# A nanobody against bacterial acyl carrier protein

Acyl carrier protein is a small, acidic protein that shuttles growing acyl chains between biosynthetic enzymes. The site on this bacterial target spanned helices and adjoining loops, mixing hydrophobic side chains with charged ones.

Target sequence: MGRKITFEEFRRIIAEELDVDESQVVPEASFVEDLLADSIRLVEMMLRLEEMGITIPVDVAWEVRTVGDAYRFYAEQVGGRTGP

Starting nanobody: EVQLVESGGGVVQPGRSLRLSCAASGFTLSKDEMHWVRQAPGKGLEWIGNIDKGGTKNYNPSLKSLVTISRDDSTNTLYLQMNSLRAEDTAIYYCARLDFDDGDGGGSIFMLSWGKGTLVTVSS

Predicted starting complex, target first:
């Protein structure tokens, strides 16, 4: 069974990929307005998460505004695959 | 209602070329950023390149000489031309839509949609 990453691990990945200070990556931070992410960086961030063993569903649409939205979406997908 | 359907995959010999298609419905391709990515067996996803709203193309530097992205607005179809295919190009190829809406000063969102992929096998 795969390990679900913590929010702290998730935010660290985001900070690295978007080249922002970790303190800026809070749940309410907007990827576009607060973290100034562009499309290529967002796609590369998702690829980085996949390389770390975080399965991203390729057959579903994502609708995301904030870091918290993204983590919730991730947690909901992974949560359905793990036991209690 | 957004759908992305990749096609054109199959088994090809090394050194050959192949053009993949991504038929889009539920949105207009030219109004969004479109990306190609791939996943080789047992590997992670690899970004190939994109085409933005203005038609500007960006490519993964390691693949730049081997691939060309284009789109046909009249058929709402995205293409990936691949040349000089090698065994390591064996992968499932996906098209992806990224829609940015930052015209609302109260907060922009992005929407990411993926197709089901089309398998390319390069085998001698």
């Amino acid at each position: 069974m795969g390990r679900k990453i913590t929010f702290e691990e998730f935010r660290r990945i985001i900070a690295e990929e978007l080249d922002v200070d970790e303190s800026q990556v809070v749940p309410e931070a907007s990827f576009v307005e607060d973290l100034l992410a562009d499309s290529i960086r967002l796609v590369e961030m998702m690829l980085r998460l996949e390389e770390m063993g975080i399965t991203i569903p390729v057959d579903v649409a994502w609708e995301v505004r904030t870091v918290g939205d993204a983590y919730r979406f991730y947690a909901e997908q992974v949560g359905g695959r793990t036991g209690p | 209602e957004v759908q992305l359907v990749e096609s054109g995959g199959g088994v090809v010999q090394p050194g050959r070329s192949l053009r993949l298609s991504c038929a889009a419905s539920g949105f207009t391709l030219s109004k969004d950023e479109m990306h190609w990515v791939r996943q080789a067996p047992g590997k992670g996803l690899e970004w190939i390149g994109n085409i933005d709203k203005g038609g500007t193309k960006n490519y993964n530097p390691s693949l730049k000489s081997l691939v060309t992205i284009s789109r046909d607005d009249s058929t709402n179809t995205l293409y990936l031309q691949m040349n000089s295919l090698r065994a390591e190009d064996t992968a499932i190829y996906y098209c992806a839509r990224l829609d940015f809406d930052d015209g609302d000063g109260g907060g922009s969102i992005f929407m990411l949609s993926w197709g089901k992929g089309t398998l390319v096998t390069v085998s001698s």

Residues are numbered sequentially along each chain, not by an antibody scheme. All structures and effects on binding were computed, not measured, and reflect how a structure predictor judged each interface.

At the outset, binder Phe110 in CDR3 lay against target Phe31, Leu42 and Val64, sharing a backbone hydrogen bond with Val64. CDR1 and CDR2 met target Ser39, Ile40 and Val43, while the framework covered target Leu47. Each candidate was made from the best design so far, called the parent sequence.

## F110T and L112K

The mutations F110T and L112K were predicted to destabilize the complex. Binder Phe110 had occupied its hydrophobic patch, with Leu112 against target Met46, but this candidate could not be placed reliably. A small polar residue and a charged one probably suited that nonpolar surface poorly.

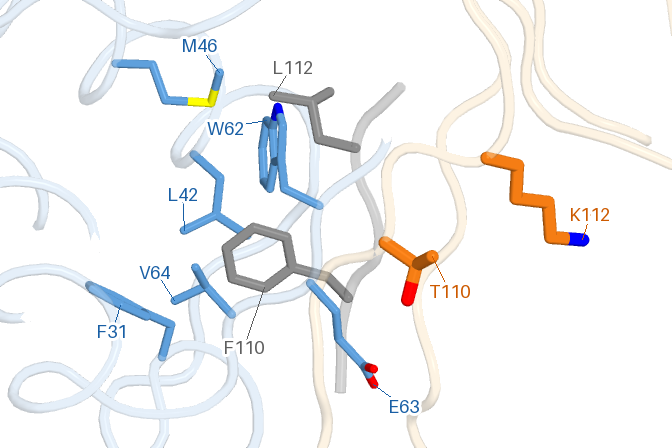
F110T and L112K near target Phe31, Leu42, Met46 and Val64, with old side chains gray, new ones orange and target residues blue. The close-ups each come from a single predicted structure, whose polar contacts are dashed; the text counts only contacts that most of the models share.

## F100I and M111S

With F100I and M111S, the modelled interface improved. Binder Phe100 had rested on target Val32, Ser39 and Leu42, whereas isoleucine only grazed Val32 and Leu42. Binder Met111 had brushed target Trp62, and serine instead settled against Glu63.

Elsewhere, binder Phe110 reached target Met46, and binder Leu45 and Gly106 gained backbone hydrogen bonds to target Glu51 and Arg65, respectively. Smaller side chains may have let the nanobody seat better. Both mutations entered the parent sequence.

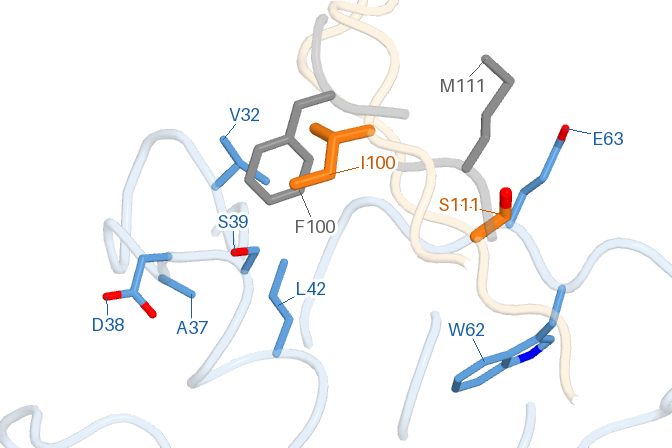
F100I and M111S with target Val32, Ser39, Leu42, Trp62 and Glu63.

## H35F, N50F and L112D

Computed binding went down sharply with H35F, N50F and L112D. Binder His35 had contacted target Val43, binder Asn50 had skimmed target Ser39 and Ile40, and binder Leu112 had covered target Met46. No dependable arrangement emerged, perhaps because the rings crowded the helix or aspartate brought charge against methionine.

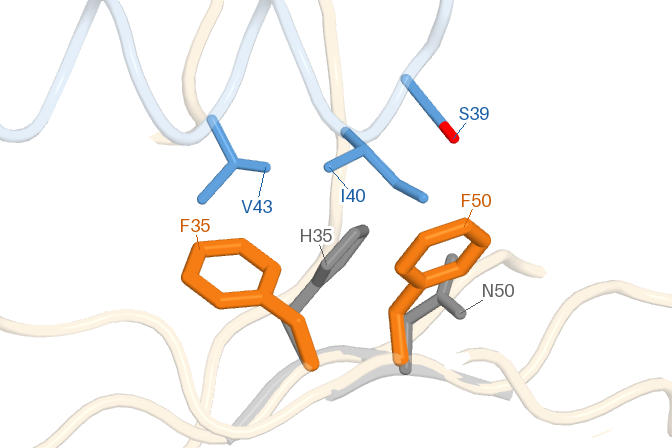
N50F and H35F laid onto the parent's pose, beside target Ser39, Ile40 and Val43.

## E33D, L98H and G106N

Together, E33D, L98H and G106N were predicted to be severely damaging. Target Ser39 had been hydrogen-bonded to binder Glu33 and flanked by binder Leu98, while the backbone of binder Gly106 held target Arg65. The candidate's position was too uncertain to show which interaction suffered.

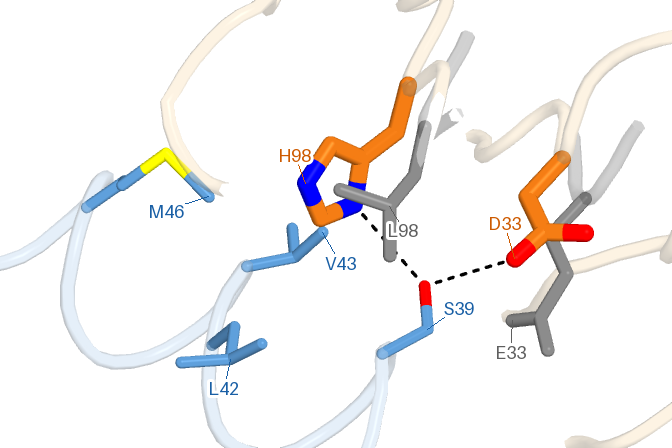
L98H and E33D with target Ser39, Leu42, Val43 and Met46.

## I109S

The single mutation I109S was predicted to stabilize the complex. Isoleucine had leaned on target Arg65; serine kept that contact and added a hydrogen bond to target Glu63. A small hydroxyl side chain plausibly suited these charged neighbors better than a hydrocarbon.

Binder Leu45 also gained a backbone hydrogen bond to target Arg48. Meanwhile target Glu63 lost its contact with binder Ser111 and came near the like charges of binder Asp99 and Asp101. I109S was carried forward.

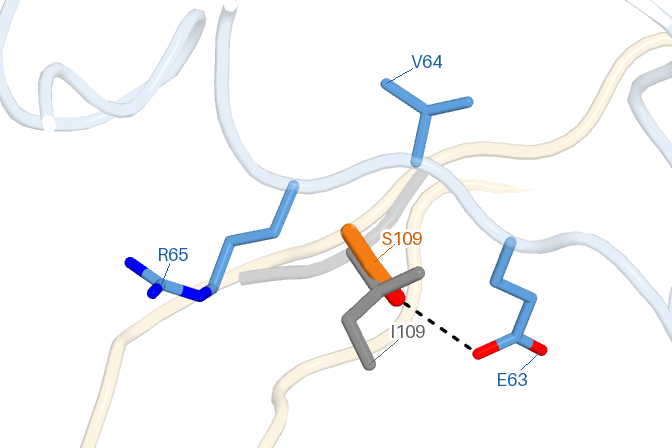
I109S beside target Glu63, Val64 and Arg65.

## D102K, G105D and G107Y

Computed binding went up with D102K, G105D and G107Y. The original residues had made little or no contact. Now binder Asp105 formed a salt bridge with target Arg65, binder Tyr107 lay across target Ser30, Glu33 and Arg65, and binder Lys102 just reached target Glu33.

Charge pairing and aromatic packing probably outweighed the lost hydrogen bond from binder Gly106 to target Arg65, although no mutation was tested alone. All three joined the parent sequence.

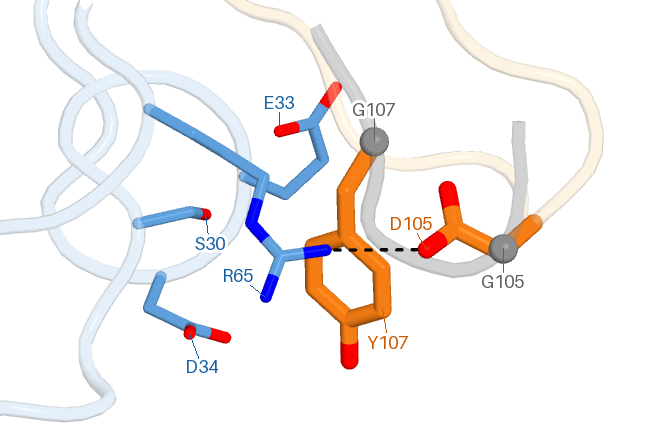
G107Y and G105D with target Ser30, Glu33, Asp34 and Arg65.

## K57T

K57T was predicted to be tolerated, with essentially no change in binding. Neither lysine nor threonine at this CDR2 position engaged the target consistently, and the parent sequence kept Lys57.

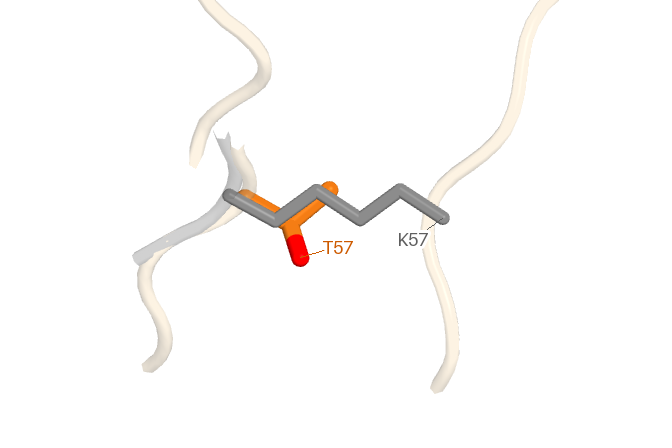
K57T, with no target residue close enough to be drawn.

## S109G, F110H and L112I

The modelled interface deteriorated greatly with S109G, F110H and L112I, and no clear binding mode remained. Glycine removed the hydroxyl beside target Glu63, histidine offered a more polar ring to the patch around target Phe31, and isoleucine reshaped the side chain facing target Met46. Any of these could have contributed.

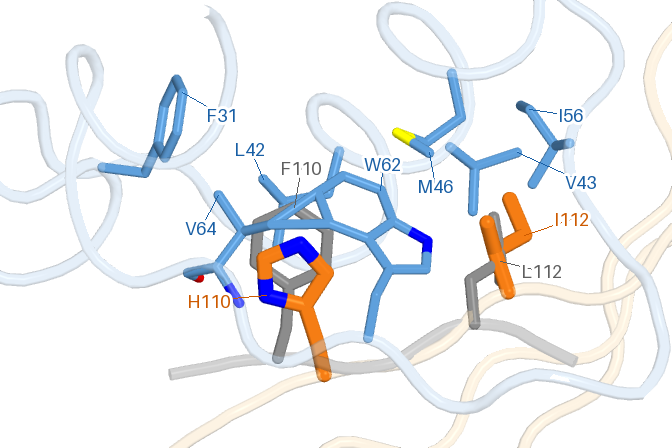
F110H and L112I with target Phe31, Leu42, Met46 and Val64.

## S109F and S111K

Pairing S109F with S111K was predicted to destabilize the complex strongly. Binder Phe109 lay against target Glu63 and Arg65 without serine's hydrogen bond. Binder Ser111 had by now rested on target Asp59, whereas lysine scarcely reached target Ala61. The larger residues seemed to fit poorly, despite lysine's opposite charge to the nearby acids.

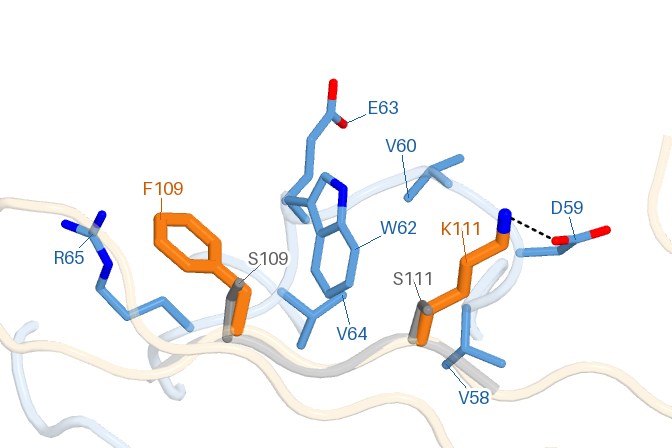
S109F and S111K with target Asp59, Trp62, Glu63 and Arg65.

## G106A, S108T and L112T

G106A, S108T and L112T sent computed binding steeply down. Binder Ser108 had touched target Val32 and hydrogen-bonded to target Glu33, which binder Gly106 grazed; binder Leu112 had met target Met46. The candidate's placement was unresolved. Added methyl groups may have disturbed the loop, or Thr112 may have offered too little hydrophobic surface.

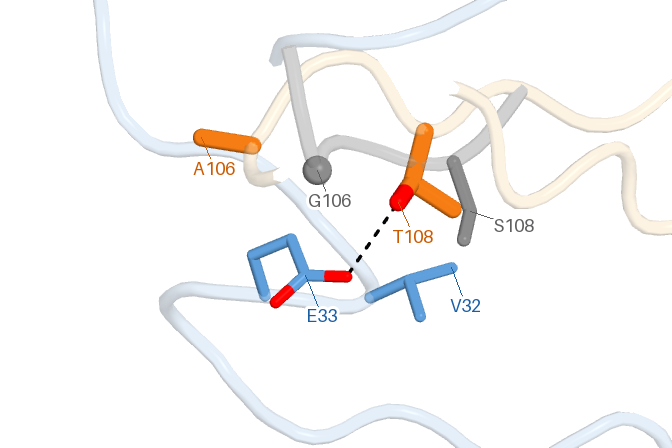
S108T and G106A beside target Val32 and Glu33.

## N50D, N58S and L98F

The combination of N50D, N58S and L98F was predicted to be damaging. Binder Phe98 extended leucine's contact with target Ser39 to Leu42 and Val43. However, both binder asparagines had pressed on target Ile40, which their replacements hardly touched. That loosening, or the added negative charge, may have outweighed the ring's wider reach.

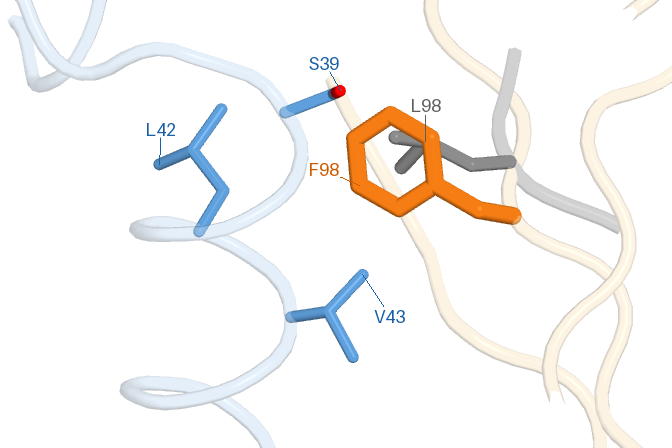
L98F with target Ser39, Leu42 and Val43.

## K57T, S109G and S111K

Under K57T, S109G and S111K, the modelled interface deteriorated. Binder Gly109 lost the hydrogen bond to target Glu63, binder Lys111 met target Trp62 instead of Asp59, and binder Tyr107 slipped off target Arg65. Because K57T was tolerated alone and again made no steady contact, the CDR3 mutations were the likelier cause.

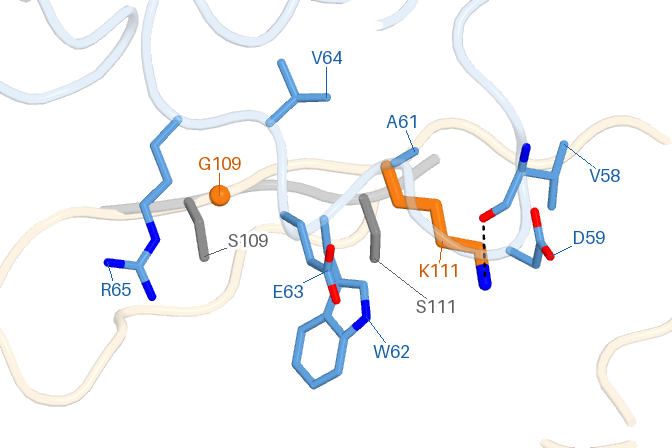
S111K and S109G with target Asp59, Trp62, Glu63 and Arg65.

## F110Y

F110Y alone was predicted to be highly damaging. Tyrosine retained the contacts with target Phe31, Leu42 and Val64, including the backbone hydrogen bond, but lost target Met46. Binder Leu45 also parted from target Glu51, although binder Trp47 and Ser111 gained contacts. The added hydroxyl was probably hard to accommodate among nonpolar side chains and may have shifted the whole nanobody.

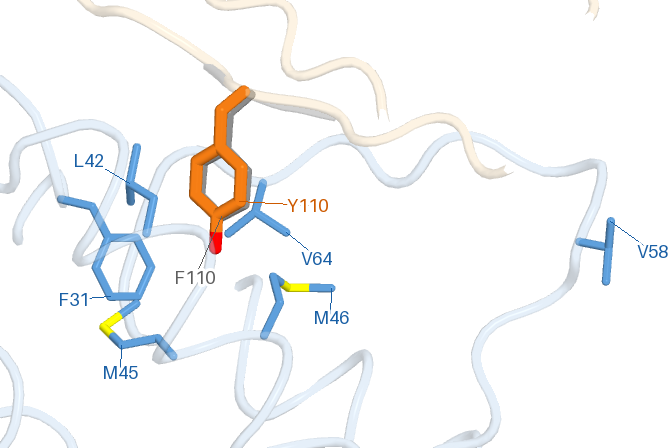
F110Y among target Phe31, Leu42, Met45, Met46, Val58 and Val64.

## Y107L

Computed binding went down with Y107L. Leucine only brushed target Ser30, Glu33 and Arg65, all of which tyrosine had covered. This isolated change suggested that the broad ring spanned the polar surface better than a shorter, branched hydrocarbon.

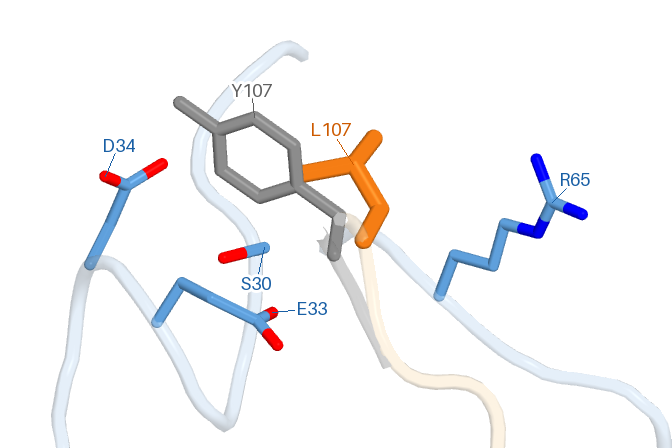
Y107L with target Ser30, Glu33, Asp34 and Arg65.

## R97M, D105Q and S108I

The candidate bearing R97M, D105Q and S108I was predicted to form a much less stable complex. Binder Gln105 lost the salt bridge to target Arg65, and binder Met97 lost a glancing contact with target Val60. Binder Ile108 still lay against target Val32 and Glu33, but without serine's hydrogen bonds. The missing polar interactions offered the likeliest explanation.

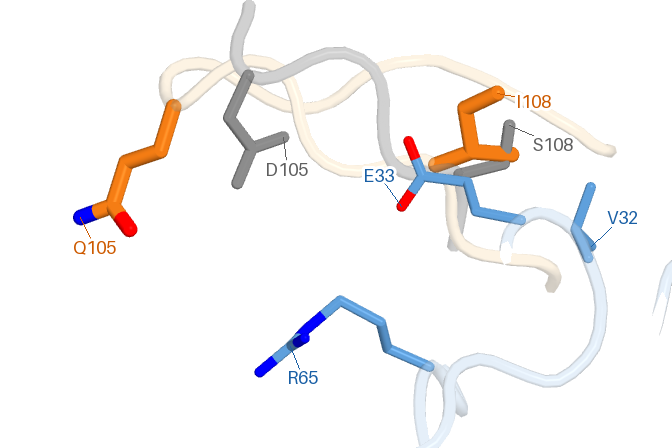
S108I and D105Q with target Val32, Glu33 and Arg65.

## E33D, D101Y and S109F

E33D, D101Y and S109F were predicted to destabilize the complex. Binder Asp33 preserved the hydrogen bond to target Ser39, and binder Tyr101 replaced a like-charge approach to target Glu63 with packing and a hydrogen bond. Binder Phe109 spread over target Glu63, Val64 and Arg65 but lost serine's hydrogen bond. These largely favorable-looking contacts did not explain the outcome.

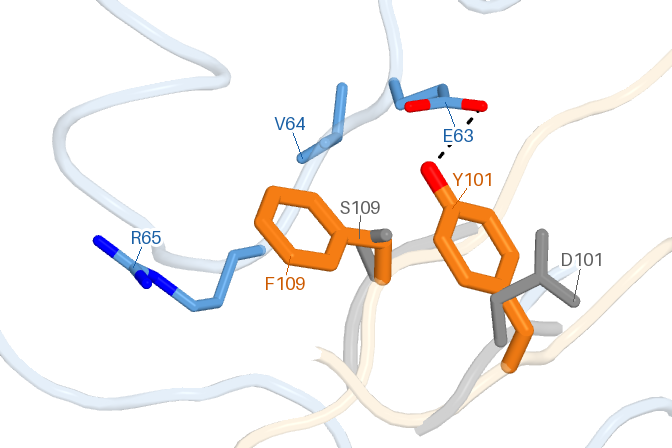
S109F and D101Y beside target Glu63, Val64 and Arg65.

## N58G, L98R and I100L

With N58G, L98R and I100L, the modelled interface deteriorated severely. Binder Asn58 had contacted target Ile40, and binder Leu98 and Ile100 had flanked target Ser39. No trustworthy geometry was obtained, so crowding by the long, charged arginine remained only a possibility.

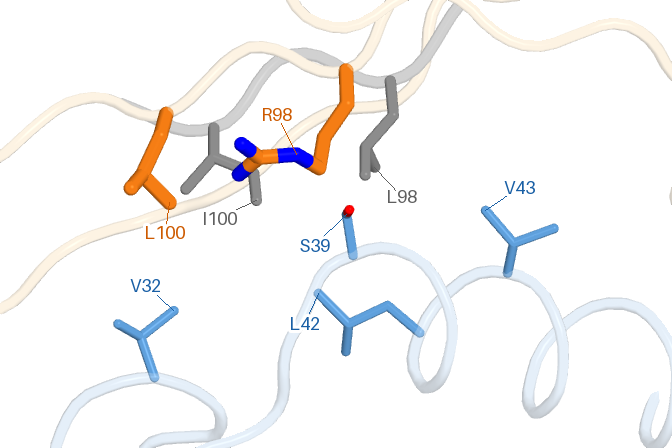
L98R and I100L with target Val32, Ser39, Leu42 and Val43.

## K102P and S109Y

K102P and S109Y lowered computed binding. Proline gave up lysine's faint contact with target Glu33, while tyrosine covered target Glu63, Val64 and Arg65 without serine's hydrogen bond. Either that missing bond or proline's constraint on the loop could have been responsible.

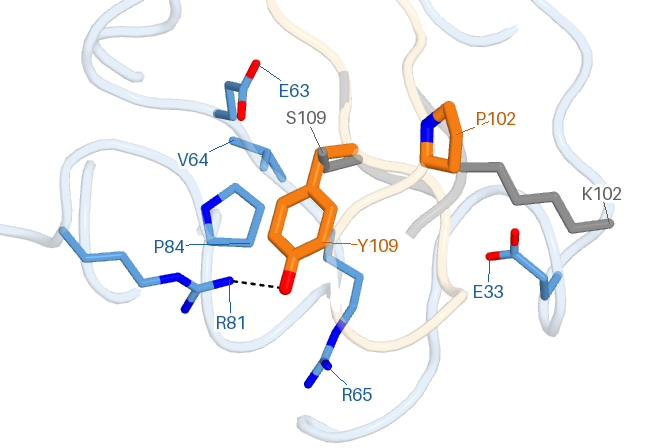
S109Y and K102P with target Glu33, Glu63, Val64 and Arg65.

## The resulting design and the target's preferences

The best design carried F100I, D102K, G105D, G107Y, I109S and M111S, all in CDR3. Its modelled interface was far better than the starting one, though predicted with only moderate confidence.

Final sequence: EVQLVESGGGVVQPGRSLRLSCAASGFTLSKDEMHWVRQAPGKGLEWIGNIDKGGTKNYNPSLKSLVTISRDDSTNTLYLQMNSLRAEDTAIYYCARLDIDKGDDGYSSFSLSWGKGTLVTVSS

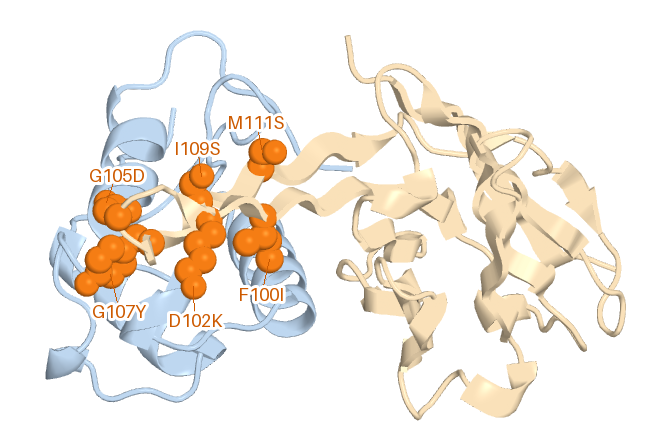
The final complex, with the target pale blue, the binder pale orange and side chains that differ from the start as orange spheres.

The predictions favored a hydrophobic center, with binder Phe110 against target Phe31, Leu42, Met46 and Val64. Binder Leu112 on target Met46 and binder Leu98 on target Ser39 also appeared worth keeping, although they were changed only in combinations. Binder Asn50, Asn58 and Trp47 covered target Ile40, and hydrophobic framework residues met target Leu47.

Around that center, the predictions favored matched polar chemistry on the binder: an acid at 105 for target Arg65, a broad aromatic ring at 107, and serines at 108 and 109 to hydrogen-bond with target Glu33 and Glu63. The smaller binder residues Ile100 and Ser111 were favored as a pair.

The clearest things to avoid were added polarity at binder position 110, even a single hydroxyl, and leucine in place of the ring at 107. Candidates with glycine or bulky residues at 109, lysine at 111, or charge at 98 or 112 were also disfavored, though those substitutions came with others that may have shared the responsibility.